# Interface edits in a minibinder against a TolC family protein

The target is a TolC family protein from Gammaproteobacteria.

Target sequence: AYSSPAQDLNKRTRTTYAQLQTIRQNKDALANAIEAASIAFVYTRKEFDVGTKTTFDLLNTEQKLLDAQTQKTVNDQDEVVFVYQLLDQMGRLNNLVPMQTAQQVNNE

Starting binder sequence: MSKIIKQQYKIVDIAVDAIEELQDILEDLKDNDDGDDDDIEEVLEKAPEMQKKVKKAKKALKKQVKEELKEED

A model of the two together, with the target as the first chain:
């Protein structure tokens, strides 16, 4: 067998790192979404107050703002989970392959 | 495809939709001769940049999915 437990764990660790980078990159997209939805809500609220928008229009823009805020919370939670998963994987990898010994273990 | 990748696509779609809705609302207000609109014009000028950043994030996500599929083979 040429695929070791350390090689498999290393691949999973690299995948976790890439997924964490995606989570972090989407933080900017979420900030833009929340800003856009917030502004849309403010202007719809003004139109509602003067009678040119309905309650349904106001609730719809409010729901979009809440959706964006909810996704920010989910993404922040995912970031924390993936950071801990990455740290755990790196700790396990260090225990199996403390630097340069993986191939020597396979020769036994 | 992992659940986290599907969640990341959902985030990008929500961002695109929110920015498009903002543009629609502000363009409608601009057309209705609402004179208190310095902020409206500023946001309308910046909205294409916001969309560009979100679409760039979507392209990066698609690229990552392709790389993960290659490594699984």
């Amino acid at each position: 067998a040429y695929s070791s437990p350390a090689q498999d764990l290393n691949k999973r660790t690299r995948t976790t790192y890439a997924q964490l980078q995606t989570i972090r990159q989407n933080k900017d997209a979420l900030a833009n979404a929340i800003e856009a939805a917030s502004i849309a809500f403010v202007y719809t609220r003004k139109e509602f107050d003067v009678g040119t928008k309905t309650t349904f229009d106001l609730l719809n823009t409010e729901q979009k703002l809440l959706d964006a805020q909810t996704q920010k919370t989910v993404n922040d939670q995912d970031e924390v989970v993936f950071v801990y998963q990455l740290l755990d994987q790196m700790g396990r990898l260090n225990n199996l392959v403390p630097m340069q010994t993986a191939q020597q273990v396979n020769n036994e | 495809m992992s659940k986290i990748i599907k969640q990341q696509y959902k985030i990008v779609d929500i961002a695109v939709d929110a920015i498009e809705e903002l543009q629609d609302i502000l363009e409608d207000l601009k057309d209705n001769d609402d004179g208190d609109d310095d902020d409206i014009e500023e946001v309308l000028e910046k909205a294409p940049e916001m969309q560009k950043k979100v679409k760039k994030a979507k392209k990066a996500l698609k690229k990552q999915v392709k790389e993960e599929l290659k490594e699984e083979d």

All structures and binding outcomes here are computed predictions, and none comes from an assay.

## Side chains along the two binder helices

The first mutant carries Gln8→Asn, Val12→Met, Glu68→Asp and Glu72→Leu, and is predicted to bind far more weakly than the starting design. Binder Gln8 originally hydrogen-bonds to target Asn26 and Asn75, while the other three residues only graze the target. The shorter Asn may fail to span both partners, but the mutant has no reliably modelled complex in which to check this.

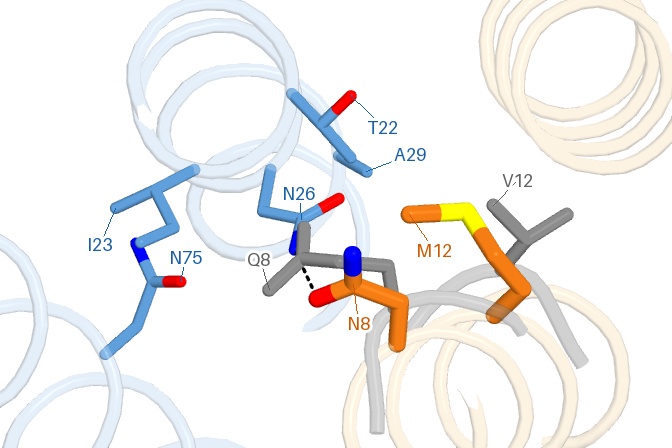
Gln8→Asn and Val12→Met near target Asn26 and Asn75, with old side chains in gray, new ones in orange and target residues in blue. Dashes in these pictures mark polar contacts in a single prediction; the text follows the consensus of the predictions, so the two can differ.

With Ile14→Thr, Leu22→Phe, Ile40→Trp and Gln64→Tyr, again made on the starting design, the modelled interaction gets much weaker. The binder cannot be placed with confidence. Its Leu22 normally fits against target Ala36, Ile39 and Ala40, where a rigid ring may be too bulky, though any of the four edits could be responsible.

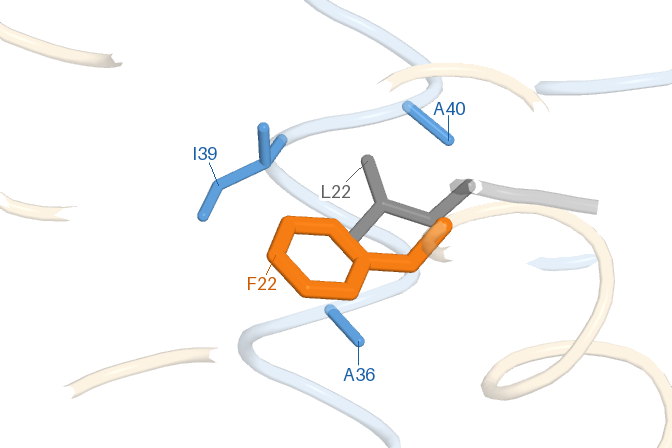
Leu22→Phe beside target Ala36, Ile39 and Ala40.

The mutant combining Gln7→Arg, Ile19→Val, Glu21→Thr and Asn32→Lys is predicted to bind more tightly. Binder Arg7 trades a hydrogen bond to target Gln71 for a salt bridge with Asp78, and binder Lys32 pairs with target Glu47. At target Lys64, a hydrogen bond from Thr21 replaces a salt bridge, while binder Val19 only brushes target Ala36. The new charge pairs plausibly explain the gain, although neither is tested alone. All four edits are carried forward.

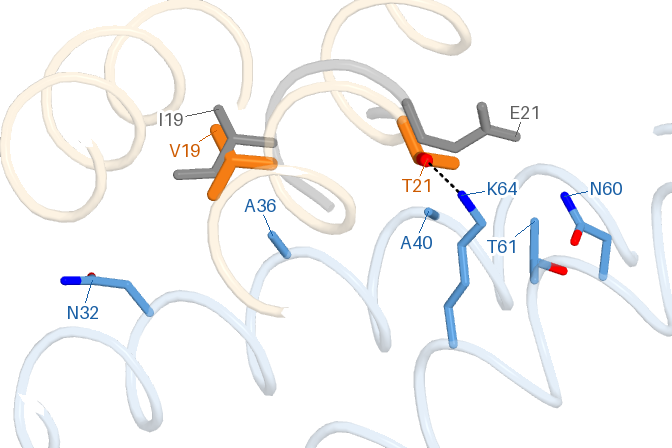
Glu21→Thr and Ile19→Val with target Ala36, Thr61 and Lys64.

Ile25→Ala, Ala57→Arg, Gln64→Gly and Glu68→Tyr together are computed to be unfavorable against the best design so far. Binder Arg57 gains hydrogen bonds to target Gln25 and Asn26, and binder Tyr68 meets target Thr15, but Gly64 gives up the contact with target Ala18. Glycine also tends to destabilize helices, which may help outweigh the additions.

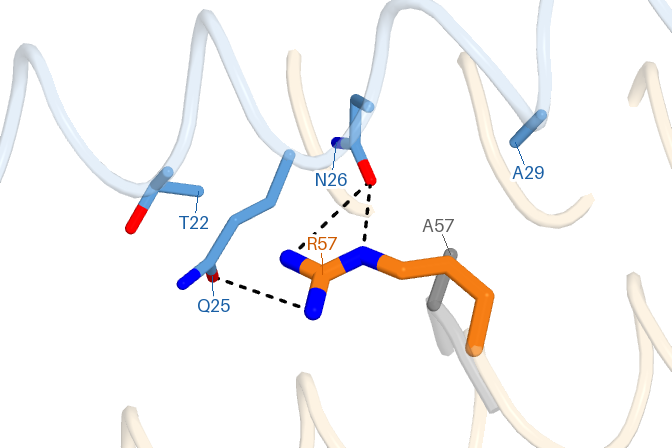
Ala57→Arg near target Gln25, Asn26 and Ala29.

## Helix 1 packing and the target's Asn26

Pairing Ile11→Phe with Glu72→Gln gives a mutant that is inferior by the score. The new ring keeps target Leu30, Gln71 and Asn75 as neighbors but exchanges Asn26 for Val74, and binder Lys10 leaves target Gln71. Since binder position 72 hardly engages the target, a poorer fit of the ring is the likelier cause.

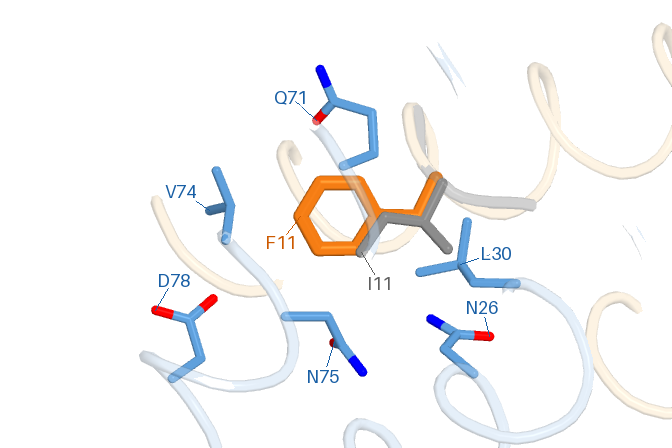
Ile11→Phe among target Leu30, Gln71, Val74 and Asn75.

Next come Ile4→Glu, Ile14→Gly, Ala15→Glu and Leu22→Met, and predicted binding is far weaker. No trustworthy arrangement of the complex emerges. Binder Ile4 ordinarily lies against target Gln19, Ile23, Asp78 and Phe82, so Glu would put a negative charge beside an acid and two nonpolar side chains. Gly14 also removes the side chain that covers target Asp67, Ala68 and Gln71. Either could contribute.

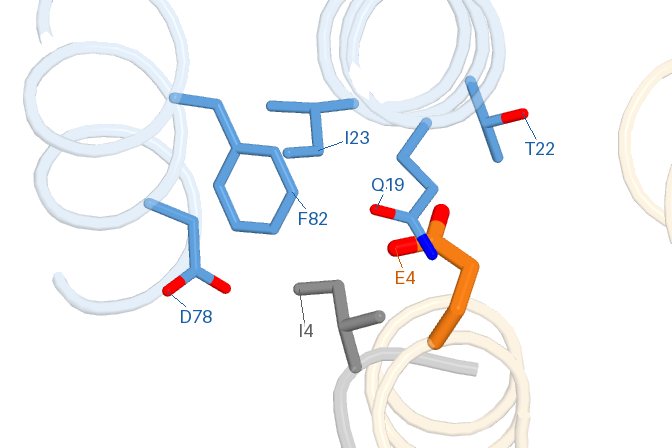
Ile4→Glu, laid onto the earlier design's pose, near target Ile23, Asp78 and Phe82.

The modelled interaction gets stronger with Ile25→Val and Leu61→Thr. Binder Val25 still rests on target Ala40, while position 61 swaps a marginal touch on target Thr22 for a hydrogen bond to Asn26. A small hydroxyl side chain probably suits this polar spot, though the valine may contribute too. Both edits join the best design so far.

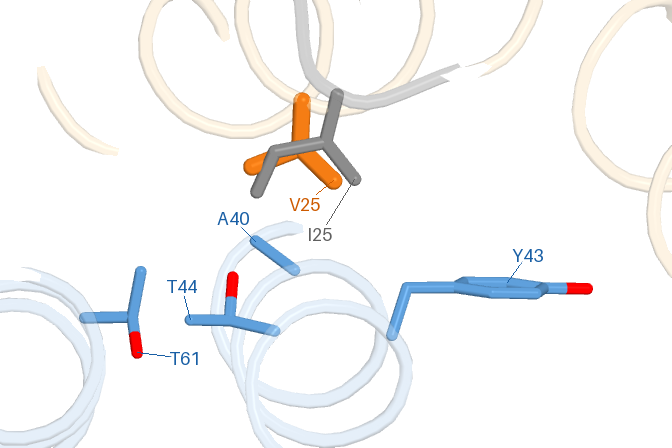
Ile25→Val beside target Ala40, Tyr43 and Thr44.

A mutant with Ile4→Tyr, Asp28→Trp, Met50→Asn and Glu71→Asp is predicted to bind more weakly. Binder Tyr4 and Asn50 make new hydrogen bonds, but Trp28 replaces a salt bridge to target Lys53 with packing, and Asp71 loses the backbone hydrogen bond with target Lys11. Binder Gln8 also releases target Asn75. The lost polar links may be worth more than the new ones.

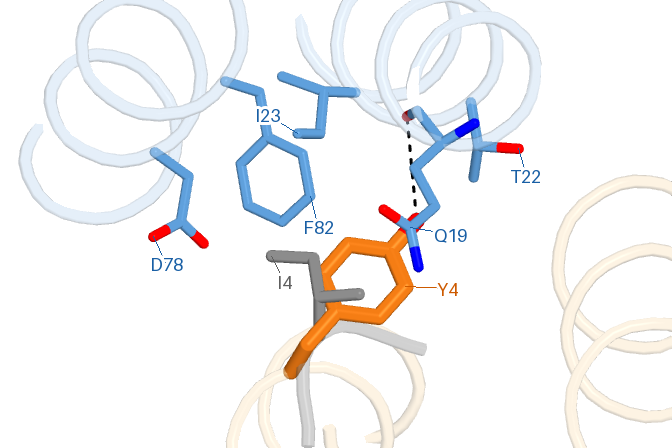
Ile4→Tyr with target Gln19, Ile23 and Phe82.

The set Gln8→Lys, Ile11→Phe, Ala18→Val and Glu68→Ala is computed to be strongly unfavorable. The binder's position becomes uncertain, so only the old contacts offer clues. Lys cannot both donate and accept hydrogen bonds as Gln8 can between target Asn26 and Asn75, and Ala68 cannot keep a side-chain hydrogen bond to target Gln19.

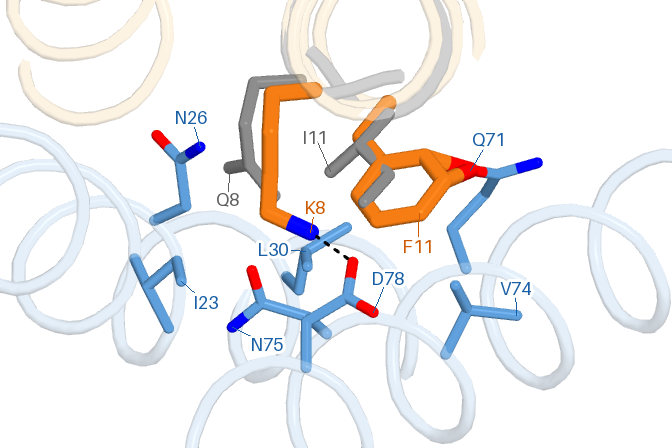
Gln8→Lys and Ile11→Phe near target Asn26, Leu30 and Asn75.

Gln8→Thr with Ala60→Thr is far inferior by the score. Binder Thr8 retains a hydrogen bond to target Asn26 but reaches neither Asn75 nor Ile23, and binder Thr61 loses its own bond to Asn26. Position 60 only skims target Gln25 in either form, which points to the loss of the long glutamine as the main cost.

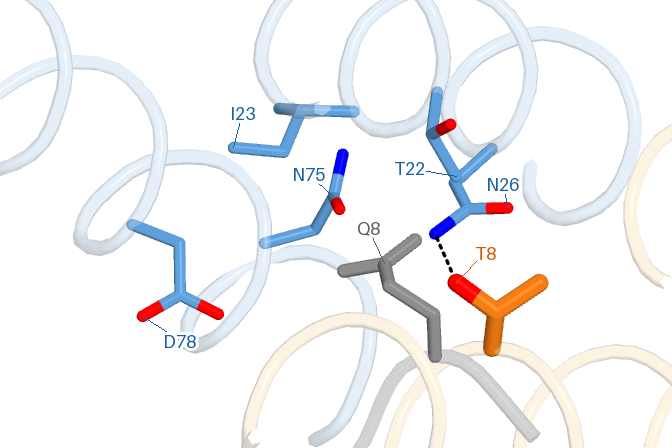
Gln8→Thr with target Ile23, Asn26 and Asn75.

## The target's alanine-rich stretch

After Ala18→Leu, Val25→Ile, Leu29→Ala and Ala60→Val, the modelled interaction is much weaker. Binder Leu18 extends beyond target Ala33 to Ile34, Ala37, Phe41 and Lys64. Meanwhile, binder Ala29 falls short of target Glu47, and binder Leu22 loses target Ile39. One reading is that the larger residue at 18 shifts a closely seated helix, adding contacts at the expense of fit.

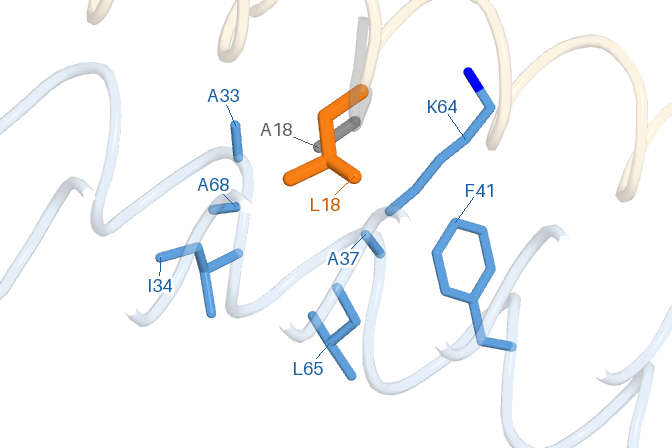
Ala18→Leu among target Ala33, Ile34, Ala37 and Phe41.

The mutant bearing Val12→Leu, Leu22→Ala, Lys53→Thr and Thr61→Tyr is predicted to bind far more weakly. Binder Ala22 keeps target Ala36 but loses Ile39 and Ala40. Binder Thr53 no longer holds target Asn32, and Tyr61 leans on target Thr22 instead of bonding to Asn26. Thinner central packing and the missing hydrogen bond are both plausible causes.

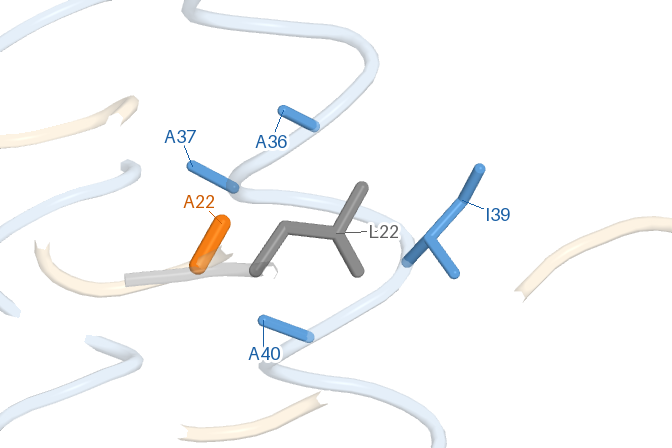
Leu22→Ala opposite target Ala36, Ile39 and Ala40.

Taken together, Ile11→Val, Leu22→Ile, Lys53→Tyr and Gln64→Asp are computed to be highly unfavorable. Binder Val11 loses target Asn75, and binder Ile22 loses target Ile39. New hydrogen bonds, from Tyr53 to target Asp28 and from Asp64 to target Thr22, do not compensate. Binder Asp34 also comes near target Glu47, so charge repulsion may add to the cost of looser packing.

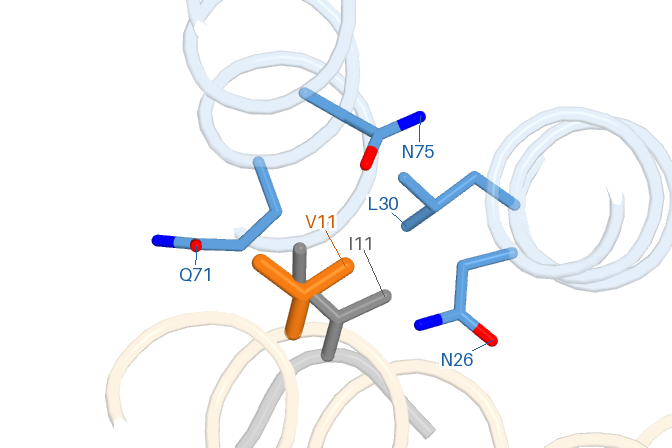
Ile11→Val near target Leu30, Gln71 and Asn75.

## Helix 2 contacts

Val43→Leu and Glu45→Ala leave predicted binding essentially unchanged. Binder Leu43 adds target Tyr43 to its contact with Ile39, while position 45 has no lasting target partner before or after. The extra packing brings no evident benefit, and the edits are not kept.

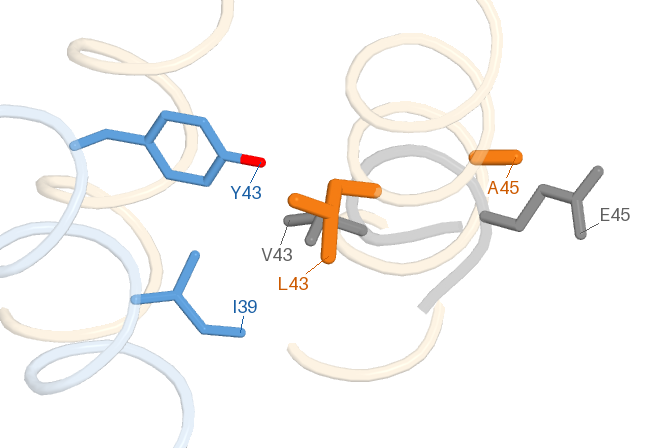
Val43→Leu and Glu45→Ala with target Ile39 and Tyr43.

With Val19→Ile and Gln64→Ile, the mutant is much inferior by the score. Binder Ile19 makes only glancing contact with target Ala36, and Ile64 adds target Thr22 to its contact with target Ala18. Binder Thr61 loses its hydrogen bond to target Asn26, which may matter, but these modest changes do not fully explain so large a drop.

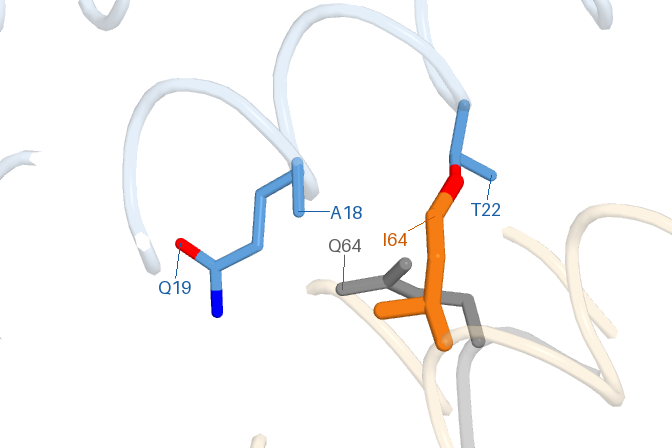
Gln64→Ile beside target Ala18, Gln19 and Thr22.

## The N-terminal half of helix 1

Gln8→Tyr, Ile11→Ser, Ile14→His and Asp17→Leu make the modelled interaction far weaker. Binder Tyr8 hydrogen-bonds to target Asp78 in place of Asn26 and Asn75. Binder Ser11 keeps only target Gln71, which His14 scarcely reaches, and Leu17 forfeits the salt bridge to target Lys64. The damage is probably shared among several polar and nonpolar contacts.

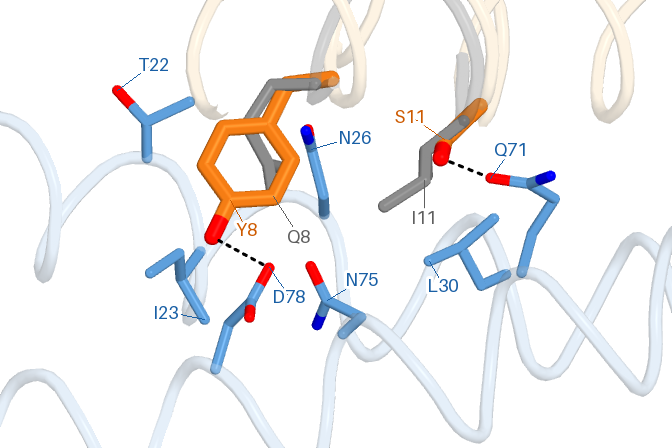
Gln8→Tyr and Ile11→Ser near target Asn26, Gln71, Asn75 and Asp78.

The mutant with Ile4→Leu and Val43→Leu is about level by the score with the best design so far. Binder Leu4 keeps target Gln19, Ile23 and Phe82 while losing Asp78, and Leu43 again reaches target Tyr43. As Val43→Leu also appears in the earlier neutral mutant, both leucines seem tolerated. Neither is adopted.

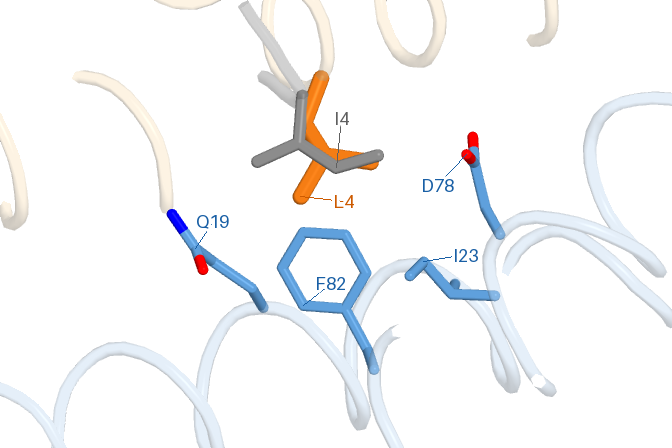
Ile4→Leu with target Gln19, Ile23, Asp78 and Phe82.

## The whole interface

The best design overall carries Gln7→Arg, Ile19→Val, Glu21→Thr, Ile25→Val, Asn32→Lys and Leu61→Thr. It is predicted to bind far more tightly than the starting design, with a confidently modelled interface.

Final binder sequence: MSKIIKRQYKIVDIAVDAVETLQDVLEDLKDKDDGDDDDIEEVLEKAPEMQKKVKKAKKATKKQVKEELKEED

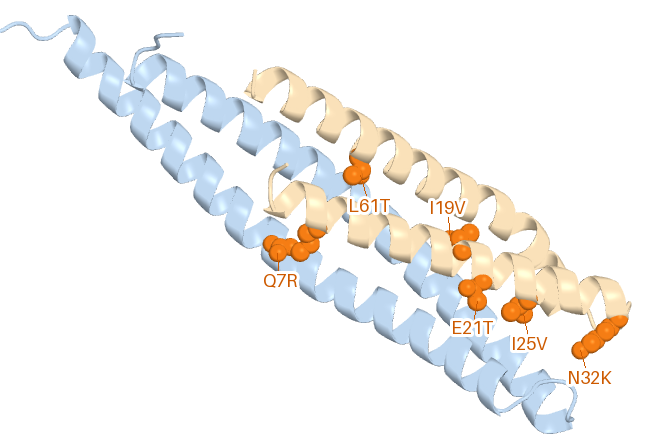
The final complex, with the target in pale blue, the binder in pale orange and side chains that differ from the start as orange spheres.

The predictions favor a row of aliphatic side chains along binder helix 1, each sized to its site. Ile or Leu at position 4 covers target Ile23 and Phe82, Ile11 meets target Leu30, and Ile14 lies on target Gln71. Binder Ala18, Leu22 and Val25 follow the target surface from Ala33 to Ala40, where small alanines allow a close approach. On helix 2, either Val or Leu at position 43 suits target Ile39.

Among polar contacts, the predictions favor binder Gln8 bridging target Asn26 and Asn75, with Thr61 also bonding to Asn26. Complementary charges surround the packing: binder Arg7 and Lys32 face target Asp78 and Glu47, and binder Asp17 and Asp28 face target Lys64 and Lys53.

Every mutant that replaces binder Gln8, Ile11, Ile14, Leu22 or Gln64 is predicted to bind more weakly, as are those with an acid or aromatic ring at position 4 or extra bulk at 18. Because the edits come in groups, these individual preferences remain inferences. Overall, the predictions favor preserving the close fit and matching the target's polar groups over enlarging side chains to touch more of its surface.